An antibody Fv against a LigA-related protein

The target was a DNA ligase LigA-related protein from Pseudomonadaceae, and the binder was an antibody Fv. All structures and binding outcomes described here were predicted by computation, and none was measured.

Target sequence: MTVPTMTINGHDIQGMPIRLLFVRYLMASFLYYQLDEASPWSDHEYDAACKRLYDEWGTFEHPHKVFADRDCLTAGSGYQIRYYPKITQSAALRWARGDT

Starting design: VH: QVQLTESGPGLVAPSQSLSITCTVSGFSLTSYMIHWVRQPPGKGLEWLVVILKEGGAWYNSALKSRLSISKDNSKSQVFLKMNSLQTDDTAMYYCARFGDENYWGQGTTLTVSS VL: DIELTQSPATLSVTPGDSVSLSCRASQSVTKVLHWYQQKSHESPRLLIKYASRRVSGIPSRFSGSGSGTDFTLSINSVETEDFGMYFCQQTSGYPYTFGGGTKLEIK

The predicted pose of the binder on its target:
Amino acid sequence: MTVPTMTINGHDIQGMPIRLLFVRYLMASFLYYQLDEASPWSDHEYDAACKRLYDEWGTFEHPHKVFADRDCLTAGSGYQIRYYPKITQSAALRWARGDT
Amino acid sequence: QVQLTESGPGLVAPSQSLSITCTVSGFSLTSYMIHWVRQPPGKGLEWLVVILKEGGAWYNSALKSRLSISKDNSKSQVFLKMNSLQTDDTAMYYCARFGDENYWGQGTTLTVSS
Amino acid sequence: DIELTQSPATLSVTPGDSVSLSCRASQSVTKVLHWYQQKSHESPRLLIKYASRRVSGIPSRFSGSGSGTDFTLSINSVETEDFGMYFCQQTSGYPYTFGGGTKLEIK
């Protein structure tokens, strides 16, 4: 049985694996709040991601959770993140240019 | 049309406080961050502070004890205050919007002299 | 803080020469590095953003390259209006920081 090639819909906020959603949340927050730029997510998608991550915060682990916390996920939350891992920054720039 | 304009006192005595205003037009302060950057005569640029879309701020740690920033979104104004001025605070002070499009004010000169 | 070191401090050239200006970061900034030109008594003017993306209206003789810690601004065939100061800036982390600058002057 071969592992199927999967295309992750980066706009499917509710269907995306929660760990991937968290990584995209950091990427979008970097674009919005560090760089003052548009991200591929709309404001509604960003807010929906924050809500899902808030509700599911205790259900997953990720090495980069230390840079955010549950309080960061309330309205306007991404503005308090002070550090973004370099891999997150590179991925965010590729995502913003349409490189996935 | 996006525009930023600084205004300030020009000349201030040592130990006093600076208060300078950045007035913006063509965009909302609720949608964009505003930065302050200074440049001593003949020298490089030093980033001072950003006021965030939601009104929080991140300060240059070397100056944090002397700086404060605030804004009035309805007046499209950002206010920078610096206390305990010394002669090495003499510089051109700029407000700027970075990001997708990059805008700087023309700057306002502060001279700190007895 | 991420320190940016620019070299050389001064480049003396004749119009028509091609030059390269260096910016080195004390830690990786990925591609989140920008180049500015500043002429006497003027505000900085953004030339290149994200290491290599030329801003609309900037002449094609300006180009940028690099990633991580080592970045280059290149000017192919310097024109008289290009003389002035050049600064790099990183926005990868707070505080934002600028390089000390390279002065491009007429020989």
């Amino acid at each position: 049985m071969t592992v199927p090639t999967m295309t992750i819909n980066g706009h499917d906020i509710q269907g995306m694996p929660i760990r991937l959603l968290f990584v995209r949340y950091l990427m979008a927050s970097f674009l919005y709040y560090q760089l003052d730029e548009a991200s591929p997510w709309s404001d509604h998608e960003y807010d929906a991601a924050c809500k899902r991550l808030y509700d599911e915060w205790g259900t997953f682990e990720h090495p980069h959770k230390v840079f955010a916390d549950r309080d960061c996920l309330t309205a306007g939350s991404g503005y308090q993140i002070r550090y973004y891992p370099k891999i997150t920054q590179s991925a965010a720039l590729r995502w913003a240019r349409g490189d996935t | 049309q996006v525009q930023l304009t600084e205004s300030g006192p020009g000349l201030v005595a040592p130990s006093q406080s600076l208060s300078i205003t950045c007035t913006v037009s063509g965009f909302s302060l609720t949608s964009y961050m505003i930065h302050w950057v200074r440049q001593p005569p003949g020298k490089g640029l030093e980033w001072l502070v950003v006021i965030l879309k939601e009104g929080g701020a991140w300060y240059n740690s070397a100056l944090k004890s002397r700086l404060s920033i605030s804004k009035d979104n309805s007046k499209s104004q950002v206010f920078l205050k610096m206390n305990s001025l010394q002669t090495d605070d003499t510089a051109m002070y700029y407000c700027a919007r970075f990001g997708d499009e990059n805008y700087w004010g023309q700057g306002t000169t502060l001279t700190v002299s007895s | 803080d991420i320190e940016l070191t620019q070299s050389p401090a001064t480049l003396s050239v004749t119009p028509g020469d091609s030059v390269s200006l260096s910016c080195r970061a004390s830690q990786s900034v990925t591609k989140v590095l920008h180049w500015y030109q500043q002429k006497s008594h003027e505000s900085p003017r953004l030339l290149i953003k994200y290491a290599s993306r030329r801003v609309s209206g900037i002449p094609s003789r300006f180009s940028g390259s690099g990633s991580g810690t080592d970045f280059t601004l290149s000017i192919n065939s310097v024109e008289t209006e290009d003389f002035g100061m050049y600064f790099c800036q990183q926005t990868s982390g707070y505080p934002y920081t600028f390089g000390g600058g390279t002065k491009l002057e007429i020989k």

Binder residues carry the prefix H: or L: for the heavy or light chain, and unprefixed residues belong to the target. Numbering is sequential along each chain and follows no antibody convention.

The starting design sat over the target segment from Y32 to A38, where a helix gave way to an acidic loop. H:Y32 and H:M33 lay against D36, H:K53 formed a salt bridge with it, and H:D100 and L:Y50 met E37. The third light-chain loop, CDR-L3, gathered around Q34. To one side, CDR-H2 covered Y79, Q80 and R82; to the other, the light chain reached the helix bearing K86, Q89, L93 and R97. Each variant was made from, and compared with, the best design so far, called the parent.

(1) With H:G99M and L:S28G, the modelled interface deteriorated sharply. H:G99 had grazed L35, D36 and E37, and the backbone of L:S28 had hydrogen-bonded to K86. The variant could not be placed reliably. Methionine may have crowded the acidic loop, or glycine may have loosened CDR-L1. The starting design remained the parent.

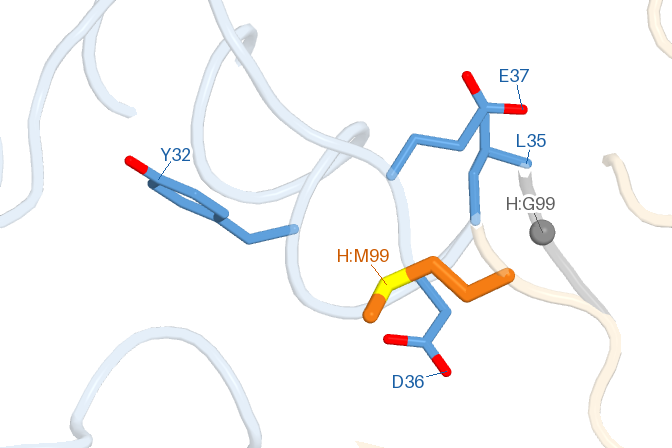
H:G99M laid onto the parent's pose near Y32, L35, D36 and E37, with the old side chain gray, the new one orange and target residues blue. Dashes in these pictures mark polar contacts in a single prediction; some don't hold up in repeat predictions, and the text doesn't count them.

(2) H:M33R and L:Y94P were predicted to destabilize the complex greatly. Arginine stayed against D36 but exchanged methionine's packing on Y33 for a hydrogen bond to that residue's backbone. Proline touched R82 and Y83, whereas tyrosine had covered Q34. H:D100 gained a backbone bond to D36, but the bonds from L:S28 to K86 and L:Y96 to Q34 disappeared. A poorer fit around Y33 and Q34 probably outweighed the gains.

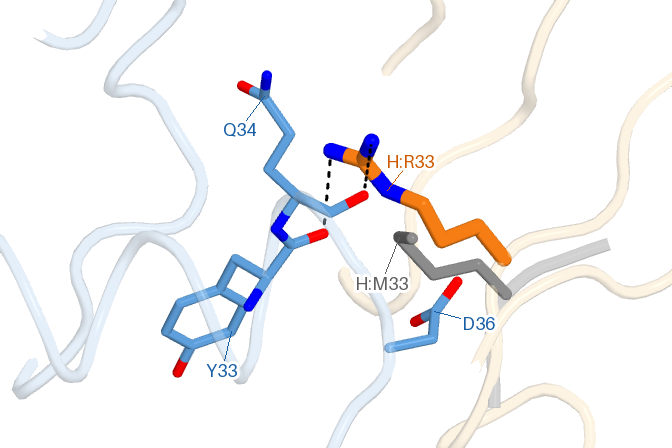
H:M33R beside Y33, Q34 and D36.

(3) Pairing H:K53H with L:Y50N made the modelled interface much worse, leaving no dependable pose. Lysine had bonded to D36 and the Y32 backbone, while tyrosine had rested on L35, E37 and L93 and hydrogen-bonded to E37. A mostly neutral histidine would be a weak salt-bridge partner, and asparagine could hardly cover the same surface as an aromatic ring.

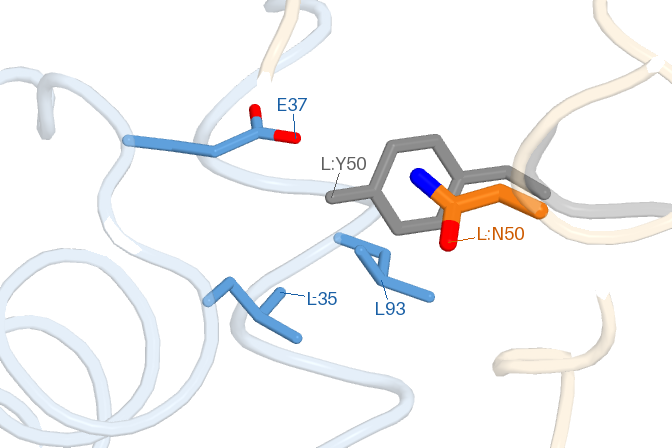
L:Y50N laid onto the parent's pose, with L35, E37 and L93.

(4) The replacements H:M33A and L:T91R were predicted to destabilize the complex severely. H:M33 had lain against Y33 and D36, and L:T91 had bonded to Q34 through its backbone. The new contacts were uncertain, but alanine may have left a gap, and arginine may have been too bulky so near Q34.

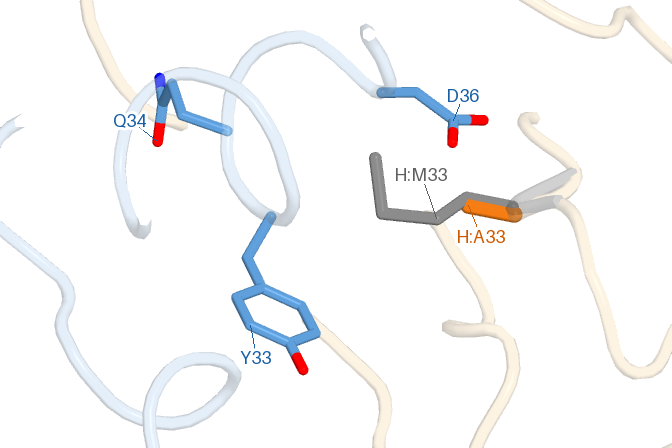
H:M33A laid onto the parent's pose, with Y33, Q34 and D36.

(5) With H:D100S and L:T30V, the modelled interface improved. Aspartate had bonded to the A38 backbone but held its negative charge close to E37. The neutral serine instead hydrogen-bonded to E37 through its own backbone. Valine lay against K86, as threonine had. Relief of charge repulsion was the likeliest explanation, although neither replacement was tested alone. This variant became the parent.

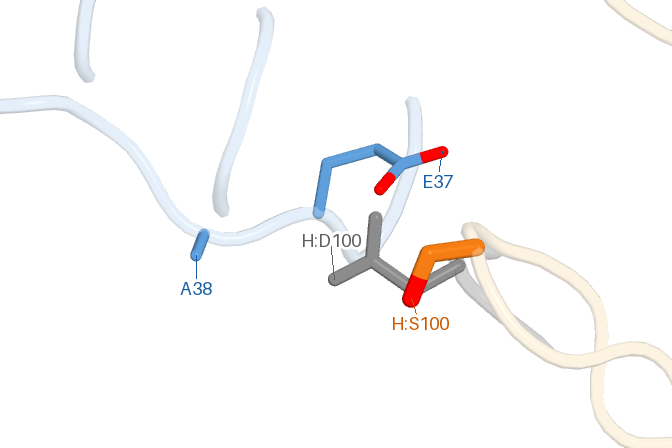
H:D100S beside E37 and A38.

(6) H:K53R and H:E54D together caused a large deterioration of the modelled interface. Lysine had engaged Y32, Y33 and D36, and glutamate had leaned on Y79; neither successor kept a lasting contact with the target. Both charges were conserved, which suggested that the reach or shape of these neighbouring side chains mattered.

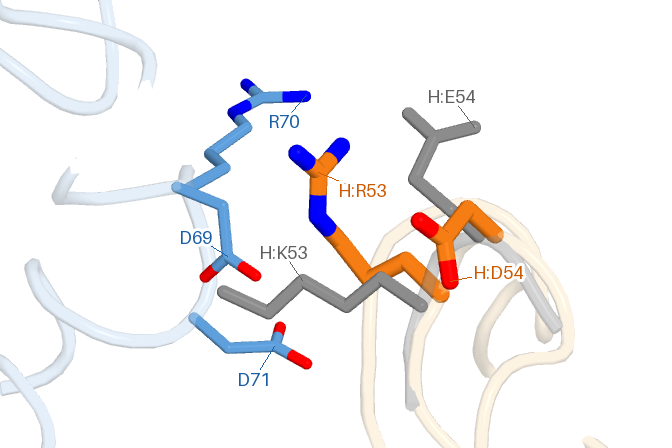
H:K53R and H:E54D near D69, R70 and D71, with the parent laid onto the variant's pose.

(7) A variant carrying L:S28K and L:Y94S was predicted to form a far less stable complex, and its placement was unresolved. L:S28 had bonded to K86, so lysine there may have brought positive charges together. Serine at L:94 also removed the ring that had rested against Q34.

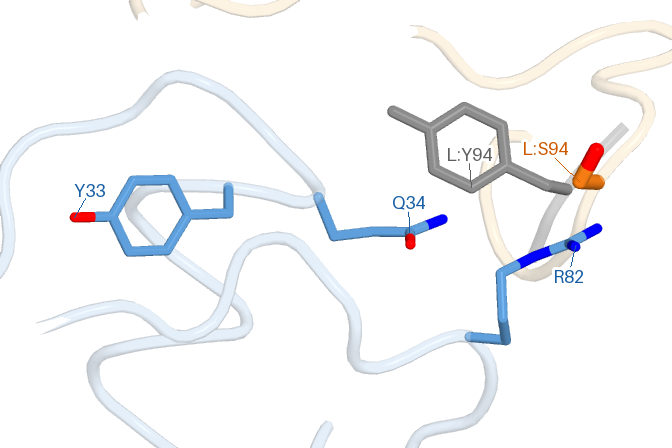
L:Y94S laid onto the parent's pose, with Y33, Q34 and R82.

(8) H:E54S and L:R53D left the modelled interface essentially unchanged. Serine still touched Y79, suggesting that this contact needed no negative charge, and H:S100 gained a hydrogen bond to E37. Aspartate at L:53 removed the like-charge pairing with R97, but it lost arginine's packing there and formed no salt bridge. These effects may have cancelled, and the parent was retained.

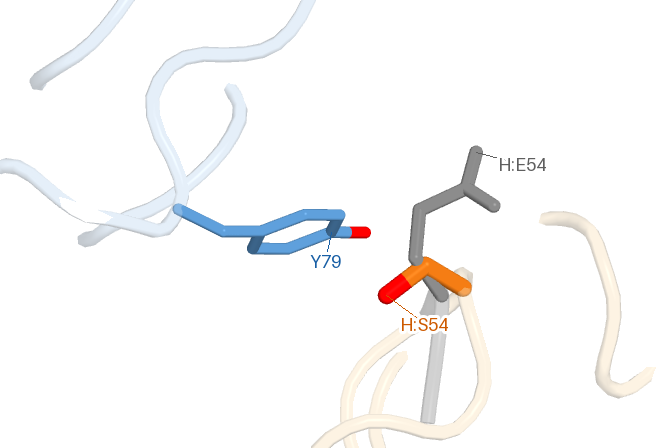
H:E54S beside Y79.

(9) The modelled interface deteriorated steeply with H:E54M and L:V32F. Glutamate had contacted Y79, while valine had sat just within reach of F30, L35, Q89 and L93. Phenylalanine might have overfilled that space, but without a trustworthy pose its effect could not be separated from that of methionine.

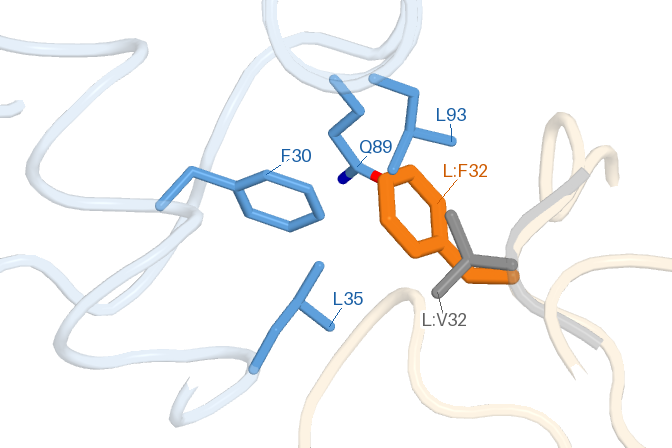
L:V32F laid onto the parent's pose, with F30, L35, Q89 and L93.

(10) H:S31D, combined with H:K53R and H:E54D, was predicted to destabilize the complex greatly, and no clear pose emerged. H:S31 had brushed D36, so aspartate there risked repulsion. The other replacements, at positions serving D36 and Y79, had already fared badly in variant 6, leaving any added cost unknown.

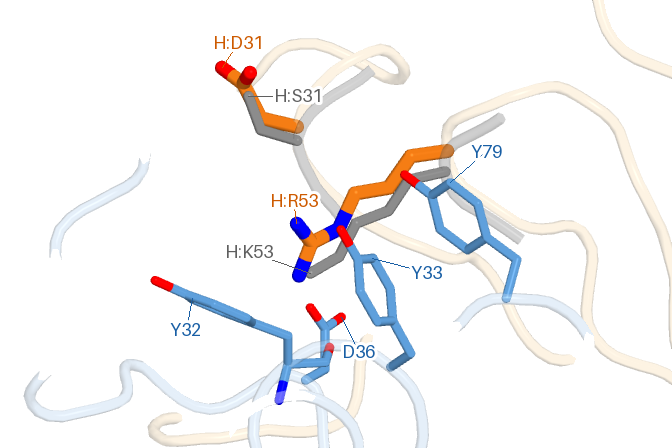
H:K53R and H:S31D laid onto the parent's pose, with Y32, Y33, D36 and Y79.

(11) After H:F98L and L:Y94E, the modelled interface deteriorated substantially. Phenylalanine had skimmed L35 and D36, and tyrosine had covered Q34, but neither new residue held a contact. The binder shifted, parting H:M33 from Y33 and H:E54 from Y79 and breaking the backbone bond from H:S100 to E37. One or both rings may have helped to seat the Fv.

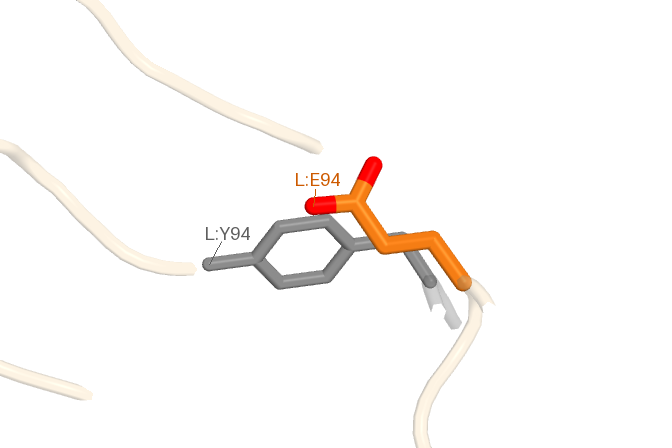
L:Y94E with the parent laid onto the variant's pose and no target residue near enough to draw.

(12) H:M33Y, H:F98Y and L:Y96S were together predicted to destabilize the complex severely. The variant's position was uncertain. Serine was probably too short to reproduce the bond from L:Y96 to the Q34 backbone, and the new tyrosines added bulk where methionine and phenylalanine had approached the stretch from Y33 to D36.

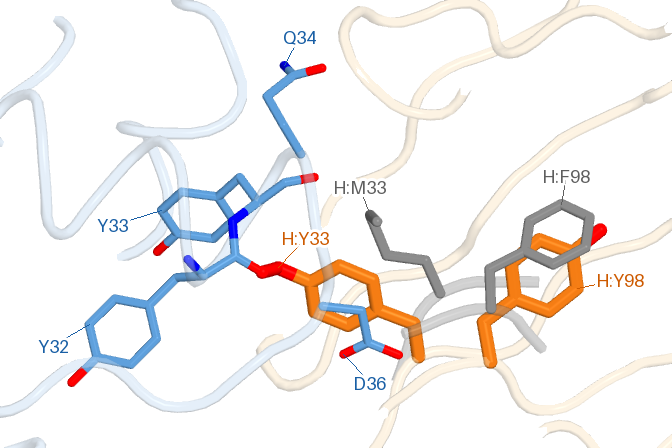
H:M33Y and H:F98Y with Y32, Y33, Q34 and D36.

(13) With H:M33L and H:K53E, the modelled interface became far poorer and no convincing arrangement was found. Glutamate reversed the charge that had paired with D36, plausibly turning attraction into repulsion. Branched leucine may also have fitted against Y33 and D36 less readily than flexible methionine.

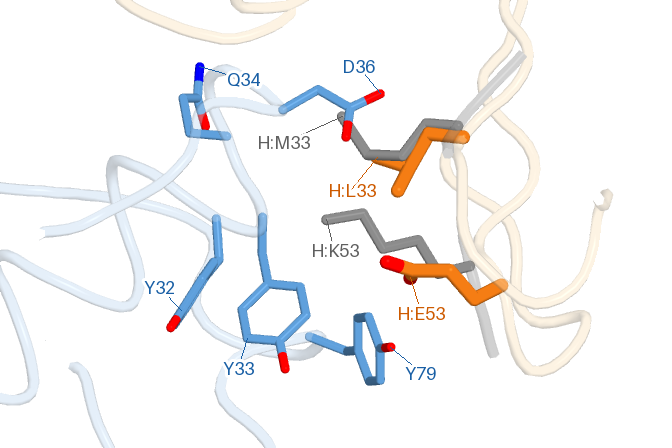
H:K53E and H:M33L laid onto the parent's pose, with Y32, Y33, Q34, D36 and Y79.

(14) For H:W58D and H:F98H, the prediction was a strongly destabilized complex of uncertain geometry. Tryptophan had offered a broad face to Q80 and R82, which aspartate could not supply despite a charge complementary to R82. Histidine put a more polar ring where phenylalanine had lightly met L35 and D36. Either change could have been responsible.

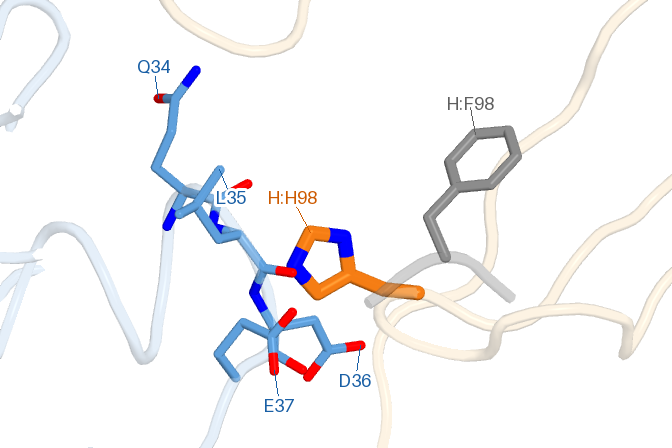
H:F98H laid onto the parent's pose, with Q34, L35, D36 and E37.

(15) H:Y32H and H:G56H were predicted to stabilize the complex. In the parent, H:Y32 had only grazed D36, whereas histidine lay against it and formed a hydrogen bond. At H:56, where glycine had made no lasting contact, the other histidine reached Y79. H:S100 also gained a hydrogen bond to E37. Both compact rings may have contributed, and both were carried into the new parent.

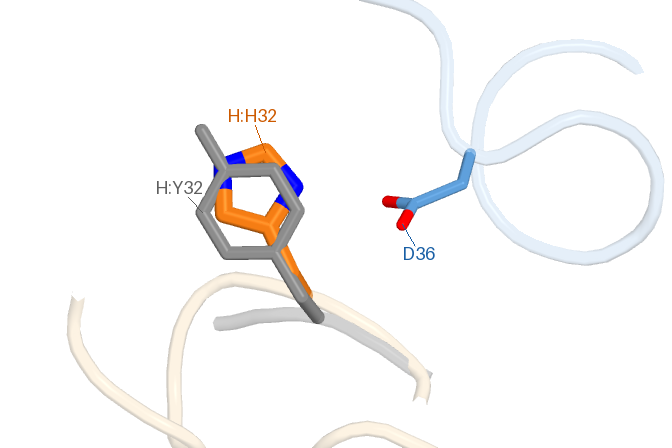
H:Y32H beside D36.

(16) The combination of H:L52F, H:K53R and L:G93R improved the modelled interface. Phenylalanine kept leucine's contact with Y79 and added Y33, while H:R53 preserved the D36 salt bridge and the bond to the Y32 backbone. L:R93 lay against Y83, whereas glycine had merely brushed Q34. H:W58 also reached Y79. L:S28 and L:S92 lost their hydrogen bonds to K86, although L:S28 now rested against it. Broader packing against the target's tyrosines probably outweighed those losses. Arginine at H:53 was thus acceptable in this setting, which lacked the H:E54D of variants 6 and 10. This variant became the parent.

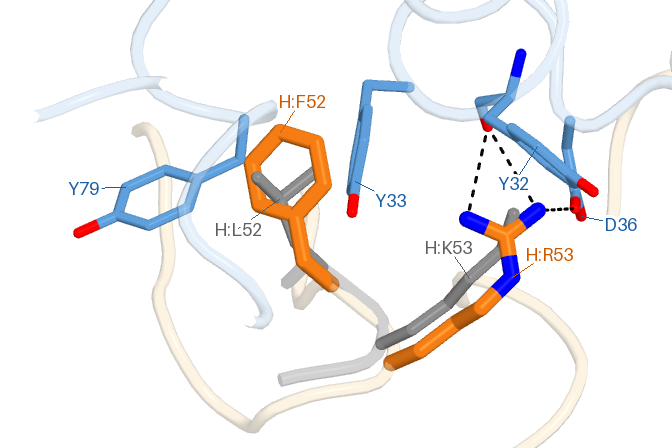
H:K53R and H:L52F with Y32, Y33, D36 and Y79.

(17) H:W58Y and L:Y50K were predicted to destabilize the complex greatly. Tryptophan had spanned Y79, Q80 and R82, but its replacement found no steady partner. Lysine at L:50 gave up tyrosine's contacts with L35, E37 and L93 and only skimmed Y32. The binder moved, and H:S100 lost its bonds to E37. The original aromatic surfaces seemed to matter more than a possible charge pair with E37.

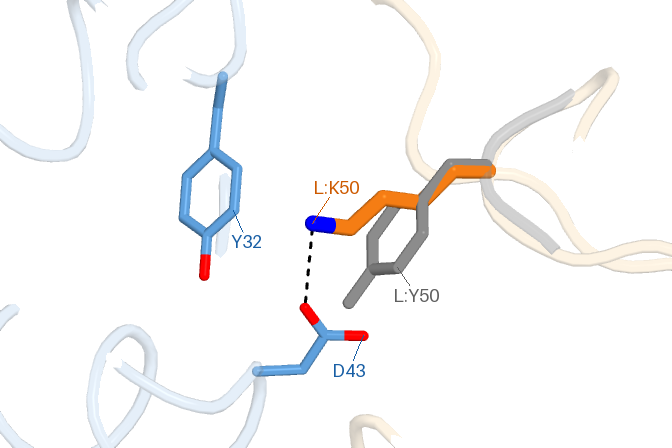
L:Y50K near Y32 and D43, with the parent laid onto the variant's pose.

The best design was variant 16, which carried H:Y32H, H:L52F, H:K53R, H:G56H, H:D100S, L:T30V and L:G93R. Its interface was modelled with confidence and was greatly improved over that of the starting design.

Final design: VH: QVQLTESGPGLVAPSQSLSITCTVSGFSLTSHMIHWVRQPPGKGLEWLVVIFREGHAWYNSALKSRLSISKDNSKSQVFLKMNSLQTDDTAMYYCARFGSENYWGQGTTLTVSS VL: DIELTQSPATLSVTPGDSVSLSCRASQSVVKVLHWYQQKSHESPRLLIKYASRRVSGIPSRFSGSGSGTDFTLSINSVETEDFGMYFCQQTSRYPYTFGGGTKLEIK

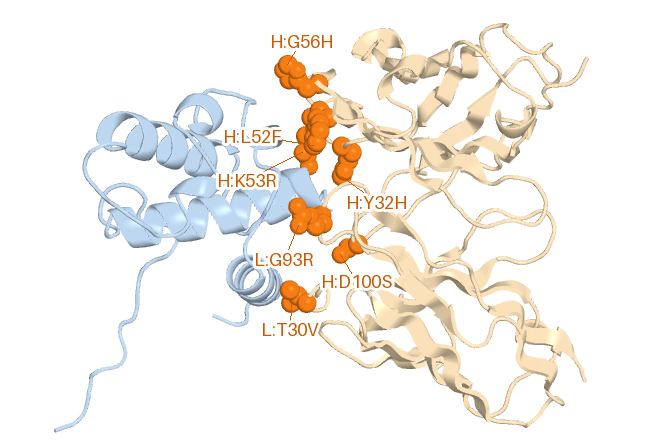
The whole final complex, with the target pale blue, the binder pale orange and side chains that differ from the start as orange spheres.

At the acidic loop, the predictions favored hydrogen-bonding and positive partners: histidine at H:32 and lysine or arginine at H:53 for D36, and a small neutral serine at H:100 for E37. Around Y33 and Y79 they favored rings, namely H:F52, H:H56 and H:W58, with flexible methionine at H:33. On the light chain, they favored tyrosine at L:50 across L35, E37 and L93, tyrosines at L:94 and L:96 around Q34, and the long L:R93 against Y83. Serine at H:54 and aspartate at L:53 were tolerated together without benefit.

The predictions disfavored variants that put acidic residues beside D36 or E37, shrank the aromatic side chains at H:58, L:50, L:94 or L:96, replaced H:M33 or H:F98, or added bulk at H:99, L:32 or L:91. They also disfavored H:K53R paired with H:E54D, conservative though that pair appeared. Because replacements always came in groups, these preferences were better supported for combinations than for any single residue.